User: How can an antibody grip a surface that mixes greasy side chains, charges and polar backbone groups? The target is a Holliday junction resolvase from Lacticaseibacillus.

Target: MTQYAQRAFTGEPLEGPIDFRLKIYRPIQKAGSKALKAKKVSGEILPTVKPDLDNVYKAVSDALTGIVYVDDNQVTDLLVIKRYSDNPRVEVEIKGLE

Starting antibody Fv: VH: QVQLVQSGAEVKKPGSSVKVSCKASGGSLLLSKFSWVRQAPGQGLEWMGWISRLLDYENYAQKFQGRVIITADESSNTAYMELNSLKSEDTAVYYCAKSPLPIYVGGKPNDPLLGDIWGQGTMVTVSS VL: DIVLTQTPLSLPVSLGDQASISCRSSQSLLDDDDYTSLHWYLQKPGQSPKLLIYKVSNRASGVPDRFSGSGSGTDFTLKISRVEAEDLGVYFCSQDYNYTPYTFGAGTKLELK

Predicted structure:
Amino acid sequence: MTQYAQRAFTGEPLEGPIDFRLKIYRPIQKAGSKALKAKKVSGEILPTVKPDLDNVYKAVSDALTGIVYVDDNQVTDLLVIKRYSDNPRVEVEIKGLE
Amino acid sequence: QVQLVQSGAEVKKPGSSVKVSCKASGGSLLLSKFSWVRQAPGQGLEWMGWISRLLDYENYAQKFQGRVIITADESSNTAYMELNSLKSEDTAVYYCAKSPLPIYVGGKPNDPLLGDIWGQGTMVTVSS
Amino acid sequence: DIVLTQTPLSLPVSLGDQASISCRSSQSLLDDDDYTSLHWYLQKPGQSPKLLIYKVSNRASGVPDRFSGSGSGTDFTLKISRVEAEDLGVYFCSQDYNYTPYTFGAGTKLELK
Repeated sequence: MTQYAQRAFTGEPLEGPIDFRLKIYRPIQKAGSKALKAKKVSGEILPTVKPDLDNVYKAVSDALTGIVYVDDNQVTDLLVIKRYSDNPRVEVEIKGLE
Repeated sequence: QVQLVQSGAEVKKPGSSVKVSCKASGGSLLLSKFSWVRQAPGQGLEWMGWISRLLDYENYAQKFQGRVIITADESSNTAYMELNSLKSEDTAVYYCAKSPLPIYVGGKPNDPLLGDIWGQGTMVTVSS
Repeated sequence: DIVLTQTPLSLPVSLGDQASISCRSSQSLLDDDDYTSLHWYLQKPGQSPKLLIYKVSNRASGVPDRFSGSGSGTDFTLKISRVEAEDLGVYFCSQDYNYTPYTFGAGTKLELK
């Protein structure tokens, strides 16, 4: 993560308050009809299964500390959402508020 | 440098079980996807399953469902594959492979994956 | 499951020859985000597989420019412009479309005539 985060961020760590947005795209279960899977892809059905949002946030925010920002206590605005996807991934957007 | 070091070769009898370890010498096991792949002598590569601790998800190939258990221990940075009810057809070199889970920061496109990292392989021989 | 079909299964060459290996997928590997997750590995005798080409055409670090990959949709090709002794071994295509189970082609053995 540290190496991966460093490749994605080339500036000095942000100081001051930040807006942290985290989108978690989890795998779609193999079981189920084609119609059910299509509703998951489209976002009509939302995941009420693992992972837990707080666990993912903690892991990701810790990994970015000292790289994108100095301390995760700088996060004053937080959005965390979870969706199904055919392309499982985690998206992070971080913006300085000053 | 991240390296994957697997446990040593094993000789097993049919009906027994084997558990192969794969220790990462760096990087975070939590933020990685681990796969197990085997190769019977003179044969191609056969995927067995993968695990992601961050997504709290594991997936197994249908052929191995019910016989394979893949786990990961973040505190020791080690992944494990256990194969039960061994048969002579399970004689193979077993590899672990590690790749990062895609994490995009700042909304930038994912750069090309910087290679899968593979362990050295563990020979498991199943004979009577 | 996505099936990858490699041809040929054995490719005898002389050093300095051009070599070409085909991989065909049972379905398109182009996802909704316009990624094509088709990769090529080389396994030399007694070694674990090593990544050569990722996402169709990108060379992994340290891979010489005599290796090139191309293709789209279901049809993909690996080319070696001038075969050297260190290139001998078994080449596999693989896919991880939609981050689901990896599958592999059966392999192509590049060997001396």

Expert: It has to cover nonpolar surface without stranding polar groups. Initially, heavy L30, L31 and L54 rest on target A59, M1 and V56, while heavy CDR3 reaches target V92. All structures here are computed, and every effect on binding is judged from those models rather than measured. Numbering runs sequentially along each chain.

User: What does a mutant with heavy L to V at position 114 and light Y to H at position 99 do?

Expert: Affinity is expected to stay about the same, so the start remains the running best. Heavy V114 still contacts target R7. Light H99 gains a backbone hydrogen bond with target D86 in a shifted pose, without evident benefit.

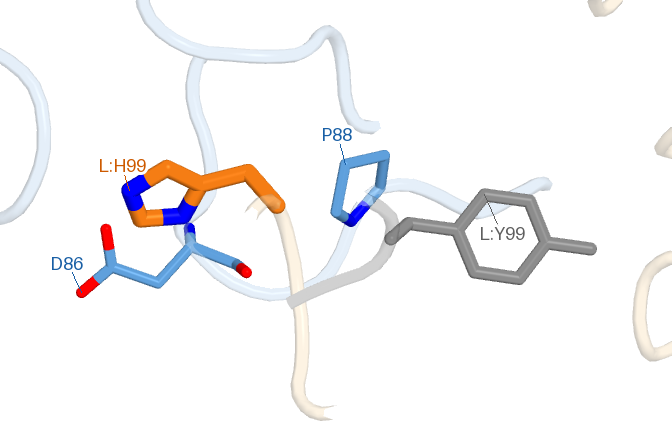
Light Y to H at position 99 beside target D86 and P88, with the old side chain gray, the new orange and target residues blue. Dashes in these pictures mark polar contacts in a single prediction; some don't hold up in repeat predictions, and the text doesn't count them.

User: And heavy G to N at position 106?

Expert: This change is expected to enhance affinity and is carried forward. Glycine has no steady contact; with the pose shifted, asparagine pairs backbone to backbone with target V92 and hydrogen-bonds to the backbone of I94. That probably secures heavy CDR3 along the target strand.

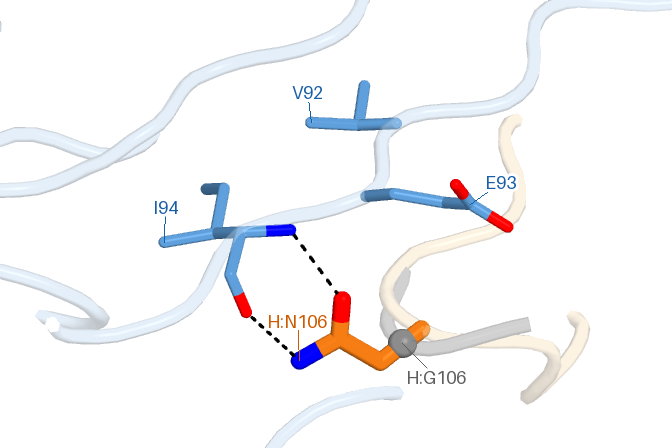
Heavy G to N at position 106, with target V92, E93 and I94.

User: What about heavy L to I at position 55, heavy I to T at position 103 and light Y to F at position 99?

Expert: A large reduction in affinity is expected, so the running best stands. Beforehand, heavy L55 skims the surface around target P27, heavy I103 contacts target M1, and light Y99 meets target P88. The mutant cannot be placed reliably, leaving the cause unclear.

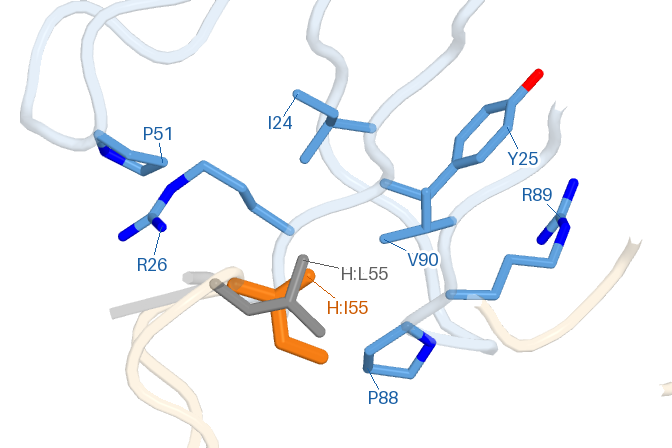
Heavy L to I at position 55, near target Y25, R26 and P88.

User: Suppose the heavy chain takes P to K at position 100, L to V at position 101, I to L at position 103 and N to I at position 110?

Expert: Together they are expected to reduce affinity and are dropped. The pose moves, with heavy 103 trading target M1 for V90 and heavy 110 trading target Y4 for A5. Neither heavy K100 nor V101 holds a contact, and no single change can be blamed.

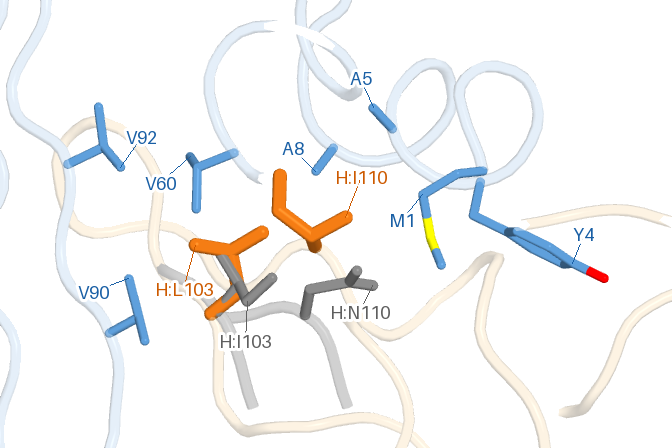
Heavy N to I at position 110 and I to L at position 103, with target M1, Y4, A5 and V90.

User: Light A to Y at position 60?

Expert: Predicted affinity holds level, and alanine stays. Neither residue engages the target. A shifted pose adds a salt bridge between heavy D56 and target R26, with no net gain.

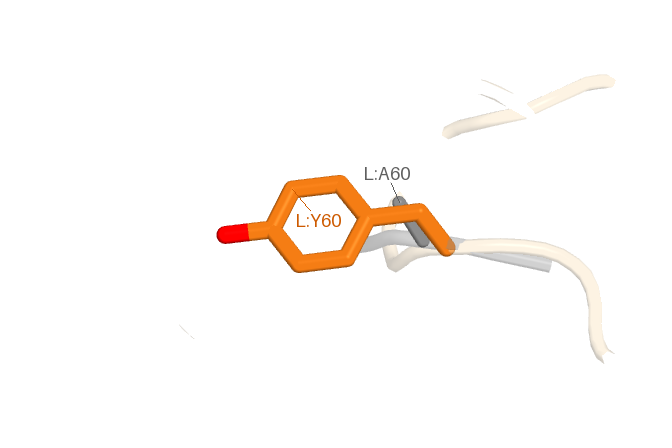
Light A to Y at position 60, with no target residue nearby.

User: How about heavy L to W at position 54 with Y to D at position 104?

Expert: The pair is expected to reduce affinity sharply and is discarded. Heavy L54 normally rests on target V56, and heavy Y104 on target R89 and E91. No dependable pose emerges, so crowding by tryptophan or repulsion between aspartate and E91 remains conjecture.

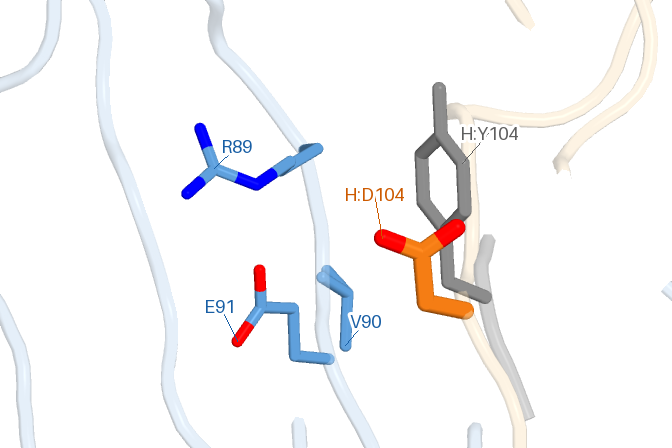
Heavy Y to D at position 104, with target R89, V90 and E91.

User: Heavy L to M at position 31 and S to T at position 99?

Expert: Little difference in affinity is expected, so neither is kept. Heavy 31 extends its contacts from target M1 to A59 and V60, while heavy 99 stays disengaged. Touching more residues need not help.

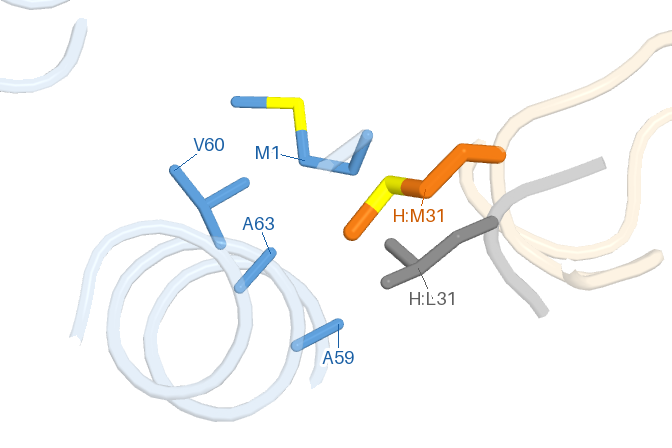
Heavy L to M at position 31, with target M1, A59 and V60.

User: What follows from heavy Y to H at position 57, I to L at position 103 and Y to H at position 104?

Expert: Expected affinity falls, leaving the running best in place. Heavy 57 moves from target P27 to P88, and heavy 103 from target M1 to V90. Heavy H104 keeps its backbone bonds but loses target R89, and heavy P102 loses its bond to target V90. The shifted loop may fit the strand less well.

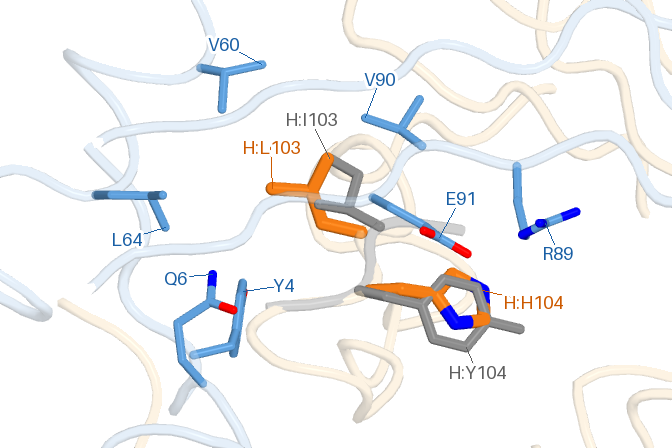
Heavy Y to H at position 104 and I to L at position 103, with target R89, V90 and E91.

User: And heavy Y to R at position 104 alone?

Expert: It is expected to reduce affinity, so tyrosine stays. Backbone bonds to target V90 and V92 survive, as does contact with E91, but packing against R89 disappears. Tyrosine's broad, neutral ring probably suits that target arginine better than another positive charge does.

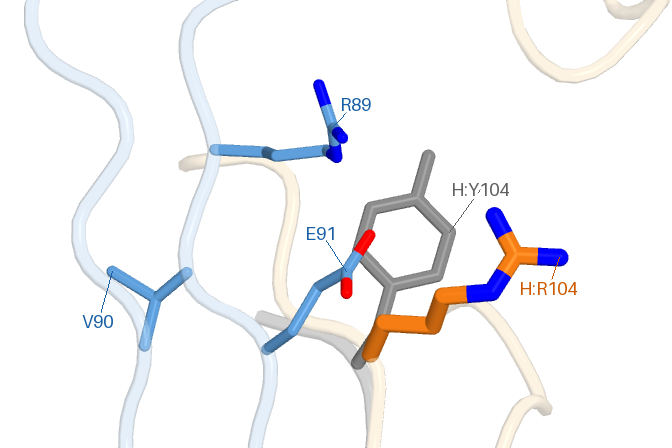
Heavy Y to R at position 104, with target R89, V90 and E91.

User: Heavy L to E at position 55 with D to G at position 111?

Expert: Reduced affinity is predicted, and both are left behind. Heavy E55 gains a backbone hydrogen bond with target R26, while heavy 111 loses its faint contact with target R7. The pose shifts, separating heavy L30 from target A59 and breaking heavy P102's bond to target V90. A charge may sit poorly in the largely nonpolar surroundings of heavy 55.

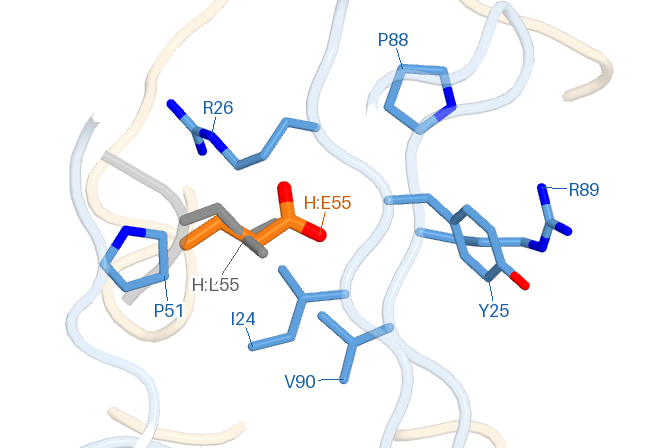
Heavy L to E at position 55, with target R26, P51 and V90.

User: Consider heavy L to F at position 55 and N to I at position 110, plus light D to K at position 31 and V to A at position 56.

Expert: This mutant is expected to enhance affinity and becomes the running best. Where leucine only grazes, heavy F55 settles against target Y25, R26, P27 and P88. Heavy 110 still contacts target Y4, and neither light position engages. The ring plausibly fills the space better, though its effect is not isolated.

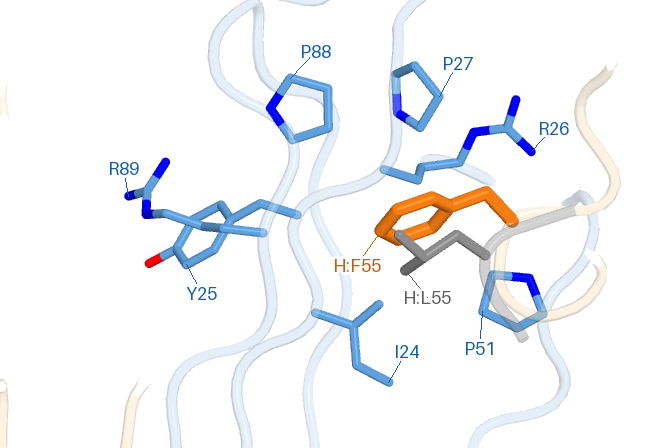
Heavy L to F at position 55, with target Y25, R26, P27 and P88.

User: What of heavy P to D at position 100 and D to T at position 111?

Expert: Enhanced affinity is expected, and both carry forward. Heavy 100 gives up its packing on target Y4, which heavy T111 only brushes. The benefit may be indirect, since heavy V105 gains contact with target V92, and heavy I110 with target A5.

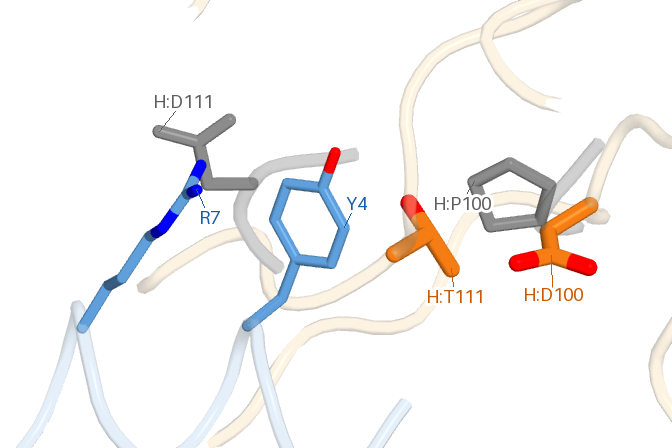
Heavy P to D at position 100 and D to T at position 111, with target Y4 and R7.

User: Take heavy L to W at position 31, L to M at position 101, V to L at position 105 and N to V at position 106.

Expert: These are expected to reduce affinity greatly and are rejected. Heavy W31 covers more surface and M101 grazes target P88, but heavy L105 loses target F9 and L64, and heavy V106 loses the bond to target I94. Heavy L54 also leaves target V56. Those losses probably outweigh the added packing.

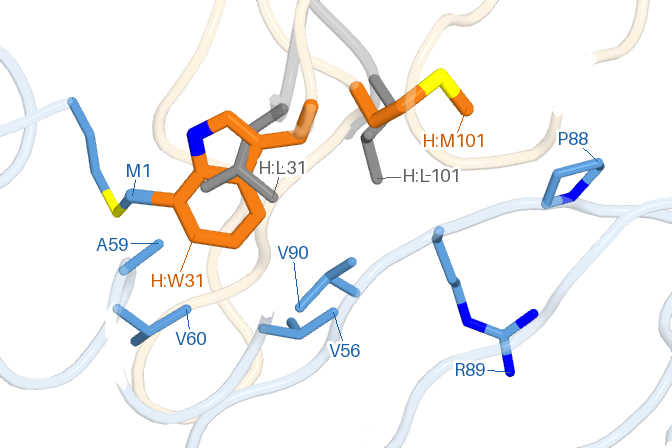
Heavy L to W at position 31 and L to M at position 101, with target M1, V56, V60 and P88.

User: Heavy T to Q at position 111 and light N to L at position 98?

Expert: Affinity is expected to drop, so neither stays. Before and after, heavy 111 merely skims target Y4, and light 98 target N87. Heavy I110 loses target M1, but the contacts explain little.

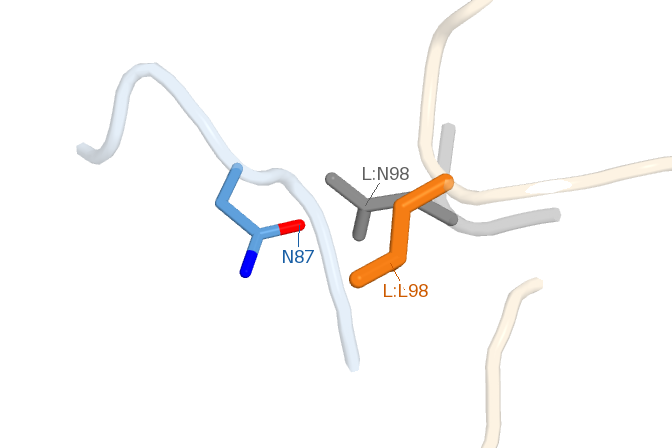
Light N to L at position 98 near target N87, with the old binder overlaid on the new pose.

User: How do heavy L to M at position 31, heavy T to L at position 111 and light K to Y at position 31 fare?

Expert: They are expected to reduce affinity, and the running best holds. Light Y31 gains hydrogen bonds to target N87 and P88, heavy M31 exchanges target A59 for V56 and V90, and heavy 111 remains peripheral. Lost packing of heavy P102 on target R89 and heavy I110 on target M1 may outweigh the gains.

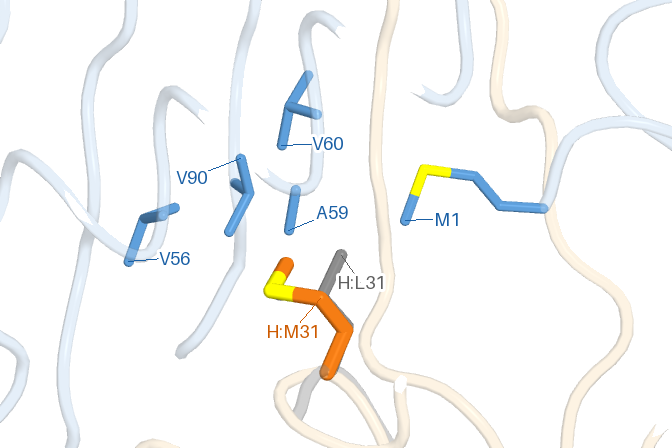
Heavy L to M at position 31, with target M1, V56, A59 and V90.

User: Heavy R to K at position 53 and G to L at position 115?

Expert: The pair is expected to enhance affinity and is kept. Neither original residue has a steady contact, and of the replacements only K53 just reaches target K50. The effect seems indirect: heavy L31, Y104 and I110 gain packing on target V60, E91 and F9, respectively.

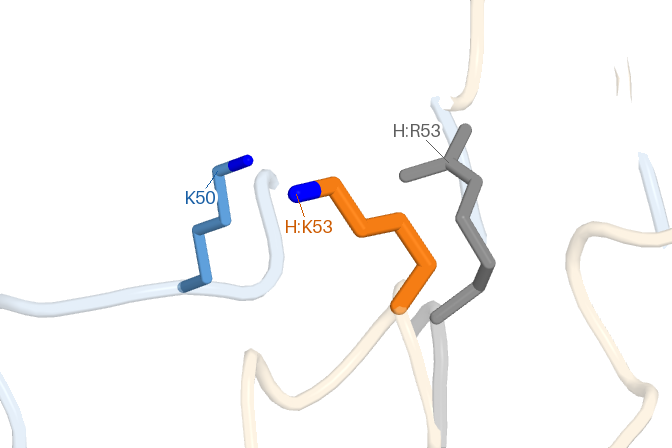
Heavy R to K at position 53, near target K50.

User: And heavy L to T at position 113, with light S to M at position 37 and D to N at position 96?

Expert: Predicted affinity rises, making this mutant the running best. None of these positions steadily touches the target, before or after. Heavy F55 regains target Y25, but the contacts offer no clear cause.

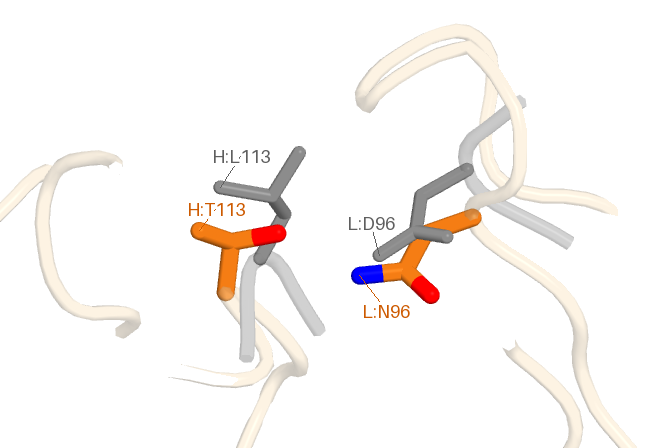
Heavy L to T at position 113 and light D to N at position 96, with no target residue nearby.

User: Which design is best overall?

Expert: That mutant, with a confidently modelled interface and expected affinity far above the start.

Its sequence: VH: QVQLVQSGAEVKKPGSSVKVSCKASGGSLLLSKFSWVRQAPGQGLEWMGWISKLFDYENYAQKFQGRVIITADESSNTAYMELNSLKSEDTAVYYCAKSDLPIYVNGKPITPTLLDIWGQGTMVTVSS VL: DIVLTQTPLSLPVSLGDQASISCRSSQSLLKDDDYTMLHWYLQKPGQSPKLLIYKASNRASGVPDRFSGSGSGTDFTLKISRVEAEDLGVYFCSQNYNYTPYTFGAGTKLELK

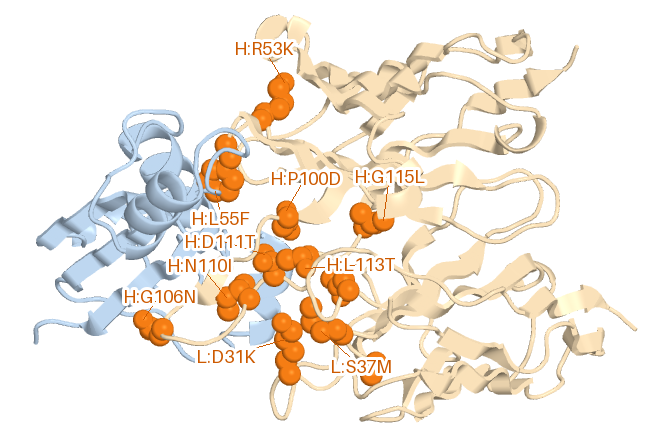
The whole final complex, with the target pale blue, the binder pale orange and side chains that differ from the start as orange spheres.

User: What does this target want from a binder?

Expert: The predictions favor heavy CDR3 running along the target strand, with heavy P102, Y104 and N106 bonding to the backbone across target V90, V92 and I94. Single changes support tyrosine over arginine at heavy 104 and asparagine over glycine at heavy 106.

Around that anchor they favor nonpolar packing, though the evidence comes from combined changes: heavy F55 against target I24 through P27, heavy L31 and L54 on the helix bearing target V56 and V60, heavy I103 on target M1 and V90, and heavy V105 and I110 on target F9.

They disfavor combinations that put tryptophan at heavy 31 or 54, introduce acids at heavy 55 or 104, or replace heavy I103. Extra contacts appear a poor trade when they loosen heavy CDR3's hold on the strand.